Design review of an antibody Fv against a glutamate synthase central-N domain-containing protein

Target, a glutamate synthase central-N domain-containing protein: MMLSYLQVLKRTTYKGWRTKVIDIVYPTQHDSKGLVPALDRICSEACAAALDGYQVIVLSDRRVCRQLVAISPLLALGAVHQCLLKQQLRMKVAFSMIIYG

Starting heavy (HC) and light (LC) chains, each numbered sequentially: VH: DVQLQESGPSLVKPSQTLSLTCSVTGDSISNDMWSWIRKFPGNRLEYMGYVLSKRYPRYNPSLKSRISITRDTSKNQYYLDLNSVTTEDTATYYCANRRGAYWGQGTLVTVSA VL: DIVLTQSPATLSVTPGNSVSLSCRASQSIDDDLHWYQQKSHESPRLLIKYVDELMSGIPSRFSGSGSGTDFTLSINSVETEDFGMYFCQQRDISLNTFGGGTKLEIK

The predicted pose of the binder on its target:
């Protein structure tokens, strides 16, 4: 179901709109020590997407599995929002969320 | 127009640190992400990493223990430091913005005893 | 990490003929595939972004196609100025990678 939504979104925005999916997961083995580095990665990816001309950022936990834990979607969204504001990039992108678990 | 220029030594001895500077004119370095790329003998390109700010560098995993990319917005420059070099680090080093629209001319760095 | 495999490593062609250069990704990269040209003694030049979007000033004889994992750069009627190295690149949000390159040389 979520795969169909993402495919439709990409097809609908094919002309003139680009969508970038950012995975909000990190290795389970990193435990609590993995959270801050993962947030930094996600923020860097969001800034790169904004600078690359993507208009929509999708934060996704779709890849969650036994080896990959998800960051709280609210925490990930808040961190990315604040990072983009700080870099003066927030106005370049819109957010969407795809949450499986 | 944005222009990039690499500067630094052309010869470095094994085990030393290779340090290069990229000077950017025509725009503030705070407005983009900035990369280092190198071209080995034999025409292979390796993306070394990029920097947005002190908090958000990203490095090639093969170099992660040896590489640092930093910037100084007051000088409009960004830097490559590559520690513990060997002869296998001999390459032409390029600075470029991350999306590849602007490139420096490249600087050959030879690592030899 | 995403690995880009370019083939052939070397392509010899007589000017006027058409060629296709292949780039294969180790996993799907959607349309995040870009092509560079590097002539002798020059810096790389971005030719095509996002599979098929020609950069301003690039001749229309260049075109790109593909999706997912298989991508192609085509040069219709190769000119002498086209000889050199060609690299594909993907722009992972966090880190870019290049393919191994294809050398286009005169036959």
């Amino acid at each position: 179901m979520m795969l169909s939504y993402l495919q439709v979104l990409k097809r609908t925005t094919y002309k003139g709109w680009r969508t970038k999916v950012i995975d909000i997961v990190y290795p389970t083995q990193h435990d609590s020590k993995g959270l801050v580095p993962a947030l930094d990665r996600i923020c860097s990816e969001a800034c790169a997407a904004a600078l690359d001309g993507y208009q929509v950022i999708v934060l996704s936990d779709r890849r969650v599995c036994r080896q990959l834990v998800a960051i709280s979607p609210l925490l990930a969204l808040g961190a990315v929002h604040q990072c983009l504001l700080k870099q003066q990039l927030r106005m370049k992108v819109a957010f969407s969320m795809i949450i499986y678990g | 127009d944005v222009q990039l220029q690499e500067s630094g030594p052309s010869l470095v001895k094994p085990s030393q640190t290779l340090s290069l500077t990229c000077s950017v004119t025509g725009d503030s370095i705070s407005n983009d992400m900035w990369s280092w790329i190198r071209k080995f003998p034999g025409n292979r390109l390796e993306y070394m990493g990029y920097v947005l700010s002190k908090r958000y560098p990203r490095y090639n995993p093969s170099l992660k223990s040896r590489i640092s990319i930093t910037r100084d917005t007051s000088k409009n420059q960004y830097y490559l430091d590559l520690n513990s070099v060997t002869t296998e680090d001999t390459a032409t080093y390029y600075c470029a913005n991350r999306r590849g629209a602007y490139w420096g001319q490249g600087t050959l760095v030879t690592v030899s005893a | 990490d995403i690995v880009l495999t370019q083939s052939p490593a070397t392509l010899s062609v007589t000017p006027g003929n058409s060629v296709s250069l292949s780039c294969r990704a180790s996993q799907s990269i959607d349309d995040d595939l870009h092509w560079y040209q590097q002539k002798s003694h020059e810096s790389p030049r971005l030719l095509i972004k996002y599979v098929d979007e020609l950069m301003s000033g690039i001749p229309s004889r260049f075109s790109g196609s593909g999706s997912g994992t298989d991508f192609t750069l085509s040069i219709n009627s190769v000119e002498t100025e086209d000889f050199g190295m060609y690299f594909c690149q993907q722009r992972d949000i966090s880190l870019n990678t290049f393919g191994g390159g294809t050398k286009l040389e005169i036959k």

All structures and binding outcomes here were computed, and none was measured.

Round 1 combined HC p.Ala101Glu with LC p.Arg91Lys, p.Ile93Thr and p.Ser94Thr. Of the old residues, only LC Ile93 had a firm contact, against target Glu45. The variant was predicted to bind no differently, so the starting design remained the parent. LC Thr94 took over the packing against Glu45, perhaps compensating for the isoleucine.

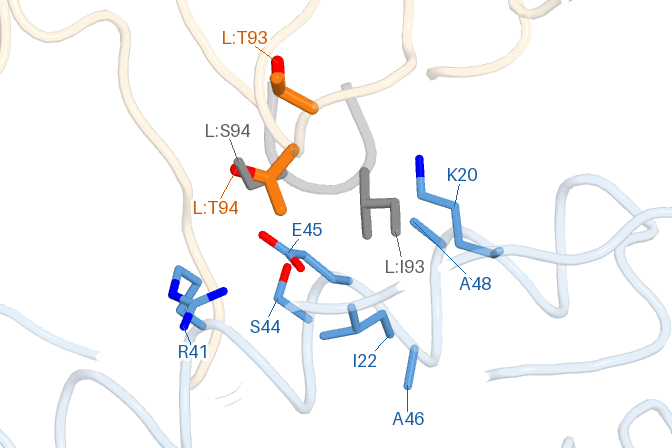
LC p.Ile93Thr and p.Ser94Thr near target Lys20 and Glu45, with old side chains gray, new ones orange and target residues blue. Only one of the repeated predictions is pictured each time, with dashes for its possible hydrogen bonds; the discussion ignores those that don't recur across predictions.

Round 2 paired HC p.Arg99His with LC p.Tyr50Asn. The arginine had hydrogen-bonded to the target backbone at Leu51, and the tyrosine at Asp52 while lying against Arg18 and Tyr54. The binding outlook was likely negative. Both backbone bonds disappeared, and LC Asn50 reached only Arg18, suggesting it was too small to cover this patch.

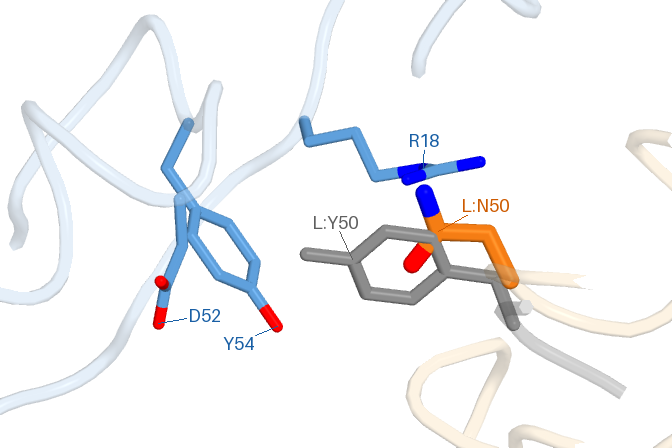
LC p.Tyr50Asn with target Arg18, Asp52 and Tyr54.

Round 3 introduced LC p.Asp30Gly and p.Ile93Thr, replacing a salt-bridge partner of target Lys10 and a side chain resting on Glu45. No net effect on predicted binding followed, and the parent stayed. The bridge vanished and the packing faded, so both appeared dispensable.

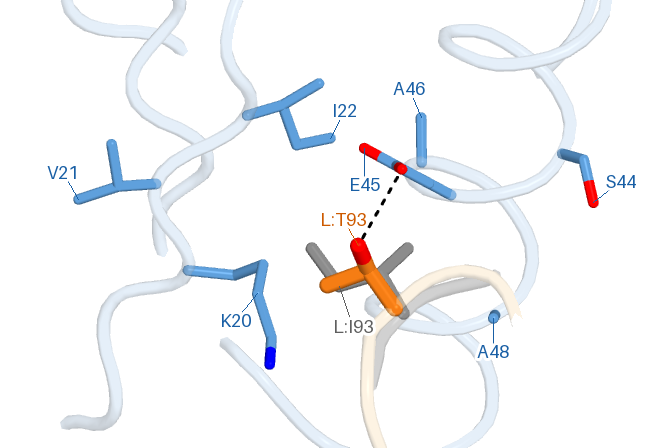
LC p.Ile93Thr near target Lys20 and Glu45.

Round 4 made HC p.Arg58Ser and p.Arg98His. HC Arg58 had grazed target Arg41 and Ser44, while HC Arg98 touched Ala48 and paired with Asp52. Afterward, the binder showed a computed loss in affinity. The serine made no steady contact and the histidine kept only Ala48, although LC Arg91 picked up Asp52. Either mutation could have been responsible.

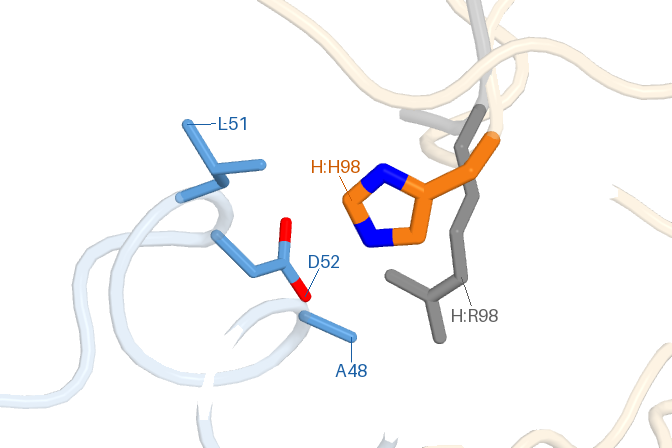
HC p.Arg98His with target Ala48, Leu51 and Asp52.

Round 5 brought LC p.Tyr50Phe, p.Ser94Thr and p.Asn96Tyr. The old tyrosine had engaged target Arg18, Asp52 and Tyr54, the serine had skimmed Glu45, and the asparagine had no steady partner. The modelled interaction was strengthened, and this variant became the parent. LC Phe50 traded the backbone hydrogen bond for packing on Asp52, and LC Tyr96 brushed Ala48. New hydrogen bonds joined HC Arg98 to the target's Ala48 backbone and LC Asp32 to Tyr54, suggesting a better overall fit.

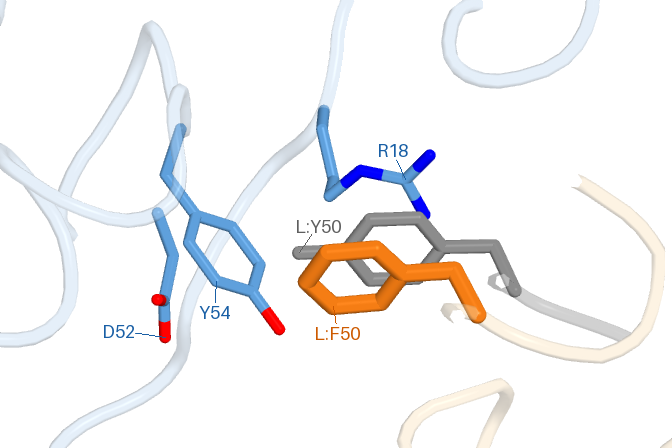
LC p.Tyr50Phe with target Arg18, Asp52 and Tyr54.

Round 6 combined HC p.Asp32Ser and p.Ser53Ala with LC p.Glu53Lys and p.Tyr96Asp. Only LC Glu53 had been firmly engaged, in a salt bridge with target Arg18. The variant was predicted to bind far worse. It could not be placed reliably on the target, but a lysine facing Arg18 would plausibly turn attraction into repulsion.

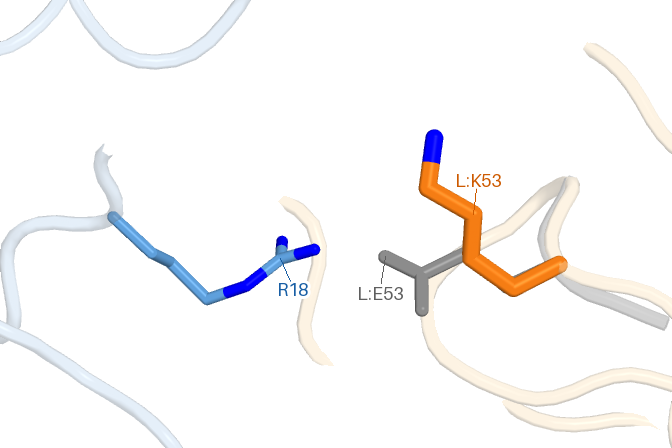
LC p.Glu53Lys near target Arg18, overlaid on the parent's pose.

Round 7 tried HC p.Met33Ala and p.Lys54Glu with LC p.Asp32Glu and p.Phe50Tyr. The methionine had covered target Cys47, Ala48 and Leu51, and the lysine had no steady contact. The LC pair had held target Arg18, Lys20, Asp52 and Tyr54. The predicted outlook was negative. Those LC contacts largely survived, but HC Ala33 barely reached Leu51 and LC Asp92 lost its bridge to Lys20. Reduced hydrophobic cover of the helix was one likely cost.

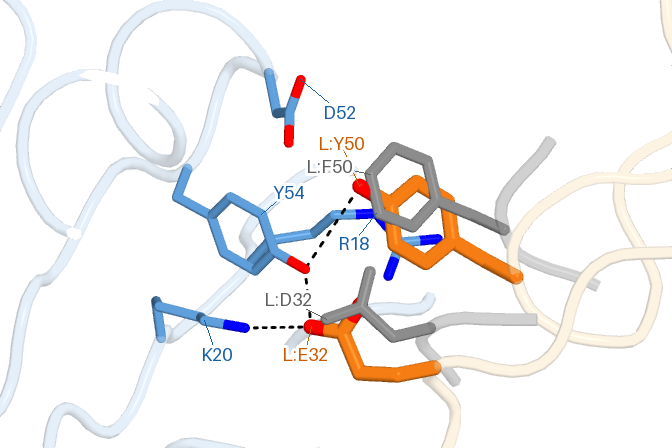
LC p.Phe50Tyr and p.Asp32Glu with target Arg18, Lys20 and Tyr54.

Round 8 introduced HC p.Met33Arg and p.Arg98Phe with LC p.Asp92Trp. The old HC residues had contacted the target helix between Cys47 and Asp52, and the aspartate had paired with Lys20. A large predicted impairment followed, with no dependable pose. Placing charge on a nonpolar patch while removing a polar partner of Asp52 may have been the cause.

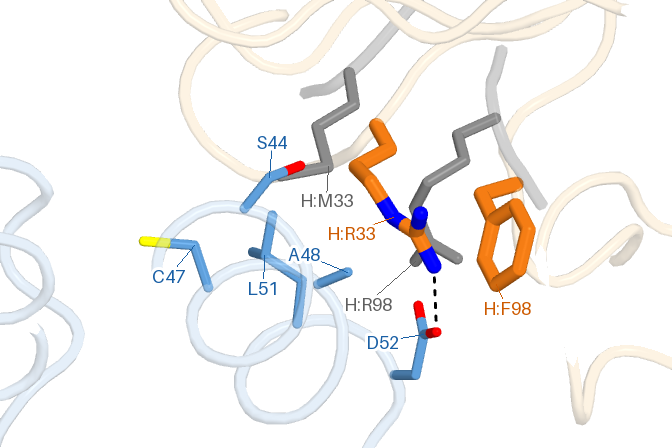
HC p.Met33Arg and p.Arg98Phe with target Cys47, Ala48, Leu51 and Asp52.

Round 9 made LC p.Asp30Ser, p.Phe50Tyr and p.Asp92His. The aspartates had bridged to target Lys10 and Lys20, and the ring had rested on Arg18, Asp52 and Tyr54. Computed affinity was about level with the parent, which was retained. Both bridges went, while the tyrosine still covered Arg18 and Tyr54. Those charges seemed optional, and either ring tolerable.

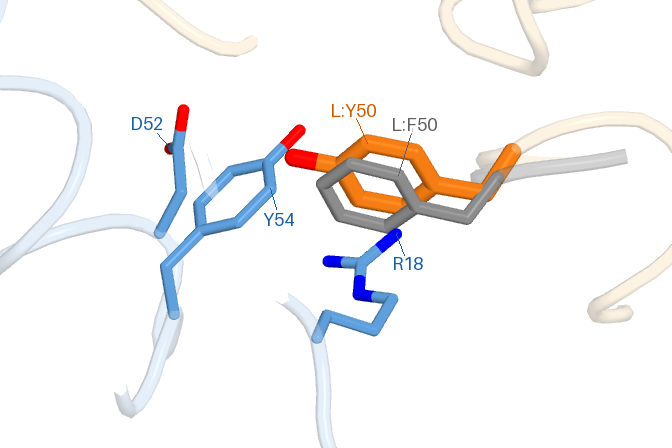
LC p.Phe50Tyr with target Arg18, Asp52 and Tyr54.

Round 10 combined HC p.Leu52Glu, p.Tyr56Leu and p.Arg98His. The leucine had touched target Cys47, the tyrosine Asp40, Ser44 and Cys83, and the arginine Ala48 and Asp52. The modelled interaction was greatly weakened. No trustworthy pose emerged, though adding charge beside Cys47 and removing a broad ring could both have disrupted packing.

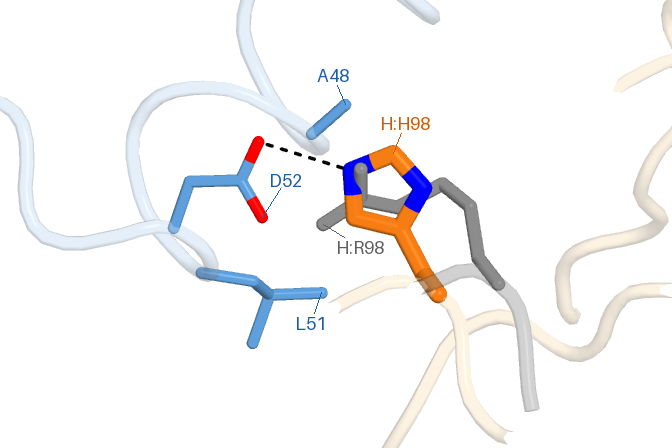
HC p.Arg98His near target Ala48 and Asp52.

Round 11 paired HC p.Tyr50Asn with LC p.Asp92His, replacing a hydrogen-bond partner of target Ser44 and a salt-bridge partner of Lys20. The variant was predicted to bind better and became the parent. HC Asn50 had no steady contact, LC His92 made a backbone hydrogen bond with Lys20, and LC Thr94 bonded to Glu45. HC Arg58 shifted from target Glu45 to Arg41. Removing the bulky ring may have let its neighbours settle.

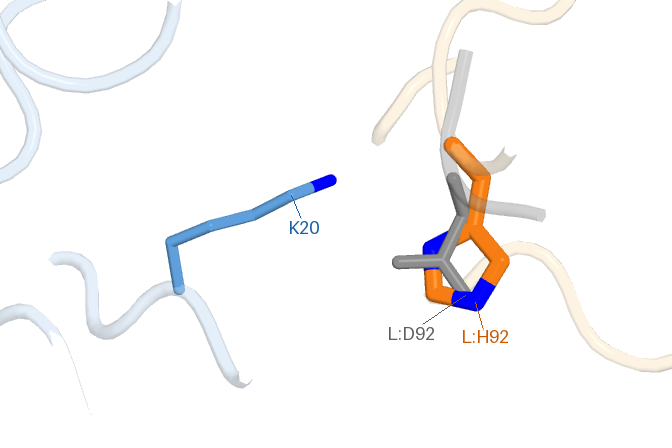
LC p.Asp92His with target Lys20.

Round 12 tried HC p.Ser53Phe and p.Tyr56Trp. The serine had grazed target Gln87, and the tyrosine had lain against Asp40, Cys43 and Cys83. The binding outlook was likely negative. The tryptophan kept that packing and hydrogen-bonded to Asp40, and the phenylalanine reached target Lys86, so the contacts did not explain the result.

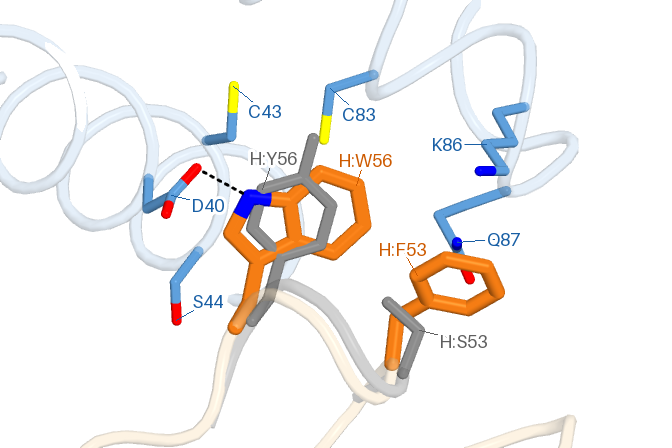
HC p.Tyr56Trp and p.Ser53Phe with target Asp40, Cys83 and Lys86.

Round 13 introduced HC p.Leu52Phe, p.Arg55Lys and p.Tyr56Gly with LC p.Asp32Pro. The HC residues had spanned target Asp40, Cys43, Cys47, Cys83 and Gln87, and the aspartate had bonded to Lys20 and Tyr54. What followed was a large impairment of predicted binding. HC Phe52 and Lys55 kept their partners, whereas HC Gly56 lost contact and LC Pro32 only brushed Tyr54, making these last two the likelier causes.

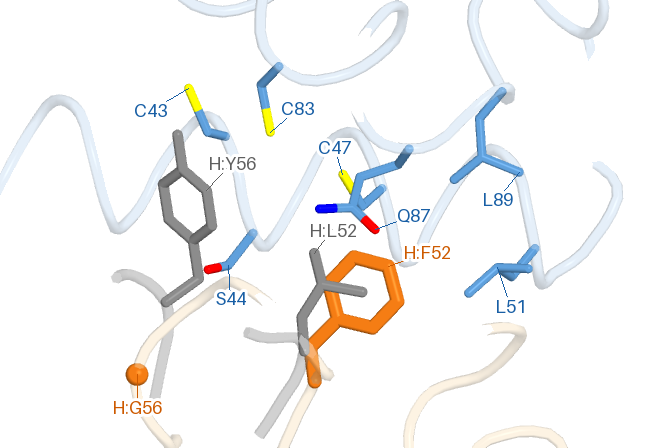
HC p.Leu52Phe and p.Tyr56Gly with target Cys43, Cys47, Cys83 and Gln87.

Round 14 made HC p.Asn50Tyr, p.Arg58His and p.Arg98His. The asparagine had been unengaged, HC Arg58 had lain along target Arg41 and Ser44, and HC Arg98 had held Ala48 and Asp52. Computed affinity fell below the parent's. The tyrosine touched Ser44, but HC His58 lost contact, HC His98 kept only Ala48 packing, and HC Arg99 released the Leu51 backbone. The grip on the helix apparently loosened.

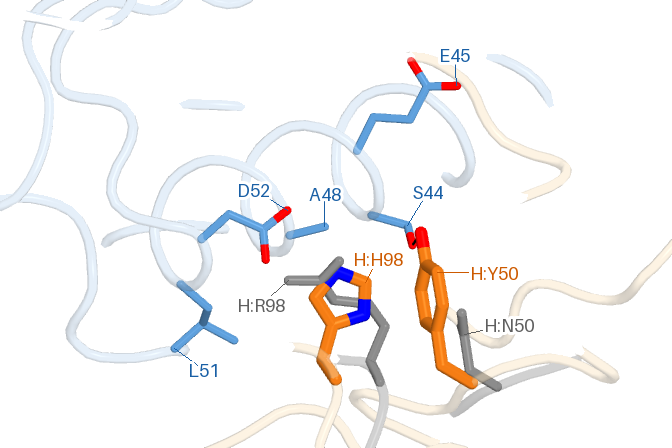
HC p.Arg98His and p.Asn50Tyr with target Ser44, Ala48 and Asp52.

Round 15 combined HC p.Arg58His and p.Arg98His with LC p.Asp30Asn and p.Phe50Tyr. The arginines had those same helix contacts, the ring covered target Arg18, Asp52 and Tyr54, and the aspartate had no steady partner. The modelled interaction was much weakened. HC His98 hydrogen-bonded to Asp52, but HC His58 barely reached Ser44, and HC Met33 and Arg99 lost contacts with target Leu51. Losses along the helix may have added up.

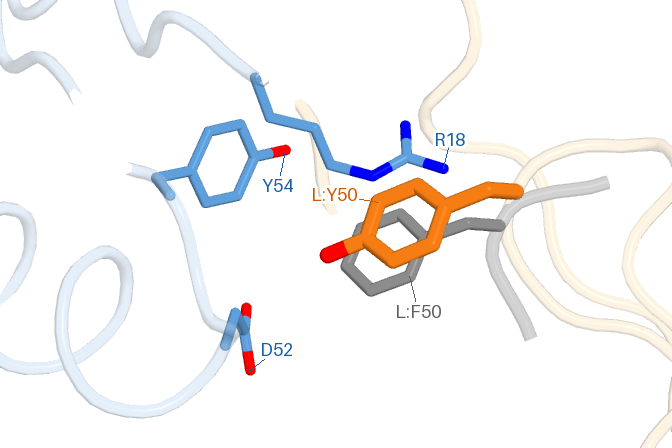
LC p.Phe50Tyr near target Arg18, Asp52 and Tyr54.

Round 16 brought HC p.Pro57Leu and p.Arg98His with LC p.Asp32Glu and p.Arg91Lys. The proline had no steady contact, both arginines had paired with target Asp52, and the aspartate had held Lys20 and Tyr54. The variant was predicted to bind better and became the parent. HC His98 hydrogen-bonded to Asp52 and the Ala48 backbone, while LC Lys91 kept the Asp52 bridge and added a backbone bond with Lys20. LC Glu32 gained packing on Tyr54, and HC Leu57 grazed Ser44. Histidine may have fitted here because HC Arg58 and Tyr56 remained and lysine balanced Asp52, though no mutation was isolated.

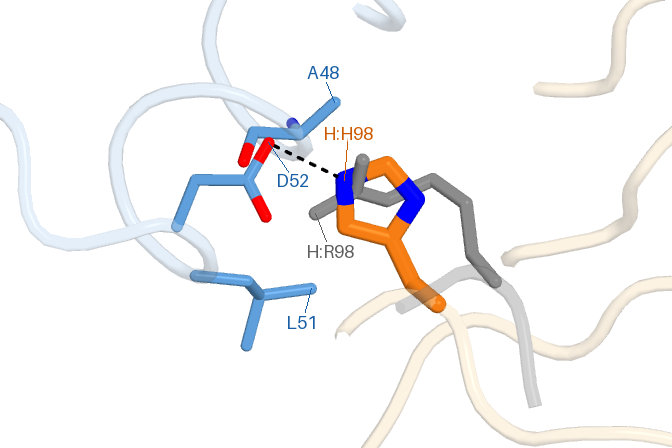
HC p.Arg98His with target Ala48, Leu51 and Asp52.

Round 17 paired HC p.Arg99Tyr with LC p.Phe50Thr. The arginine had rested on target Leu51, and the ring on Arg18 and Tyr54. The predicted outlook was negative. HC Tyr99 lay against Asp52 instead, and neither LC Thr50 nor LC Glu32 packed against Tyr54, again suggesting that this patch preferred a ring.

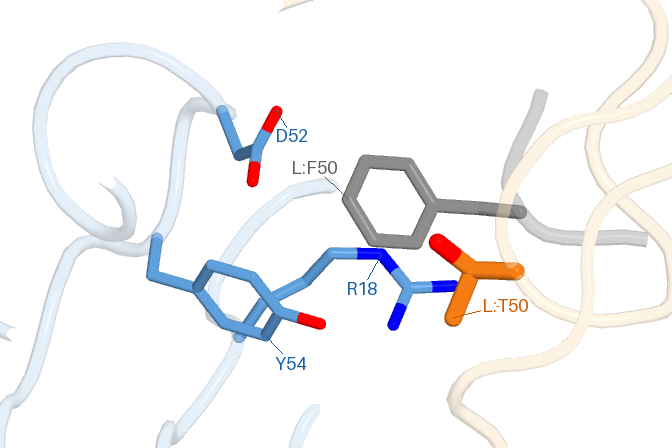
LC p.Phe50Thr with target Arg18, Asp52 and Tyr54.

The best design came from round 16 and retained the mutations of rounds 5 and 11. It had a confidently modelled interface and was predicted to bind far better than the start: VH: DVQLQESGPSLVKPSQTLSLTCSVTGDSISNDMWSWIRKFPGNRLEYMGNVLSKRYLRYNPSLKSRISITRDTSKNQYYLDLNSVTTEDTATYYCANHRGAYWGQGTLVTVSA VL: DIVLTQSPATLSVTPGNSVSLSCRASQSIDDELHWYQQKSHESPRLLIKFVDELMSGIPSRFSGSGSGTDFTLSINSVETEDFGMYFCQQKHITLYTFGGGTKLEIK

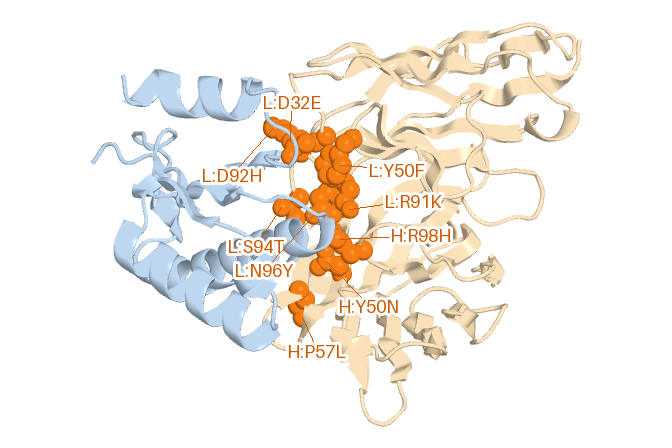
The final complex, with the target pale blue, the binder pale orange and side chains that differ from the start as orange spheres.

Along the target's helices, the predictions favored nonpolar HC Met33 and Leu52 near Ala48 and Cys47, HC Tyr56 across Asp40, Cys43 and Cys83, a positive HC 55 beside Asp40, and the long HC Arg58 and Arg99 at Arg41 and Leu51. Target Asp52 was best served by a hydrogen-bond donor at HC 98 with a positive charge at LC 91. Target Arg18, Lys20 and Tyr54 suited an aromatic LC 50 flanked by acids at LC 31, 32 and 53, whereas acids at LC 30 and 92 and the ring at HC 50 were optional. Although mutations always came in groups, the predictions argued against charging HC 33 or 52, reversing the charge at LC 53, replacing HC Tyr56, or shrinking HC 33, HC 58 or LC 50.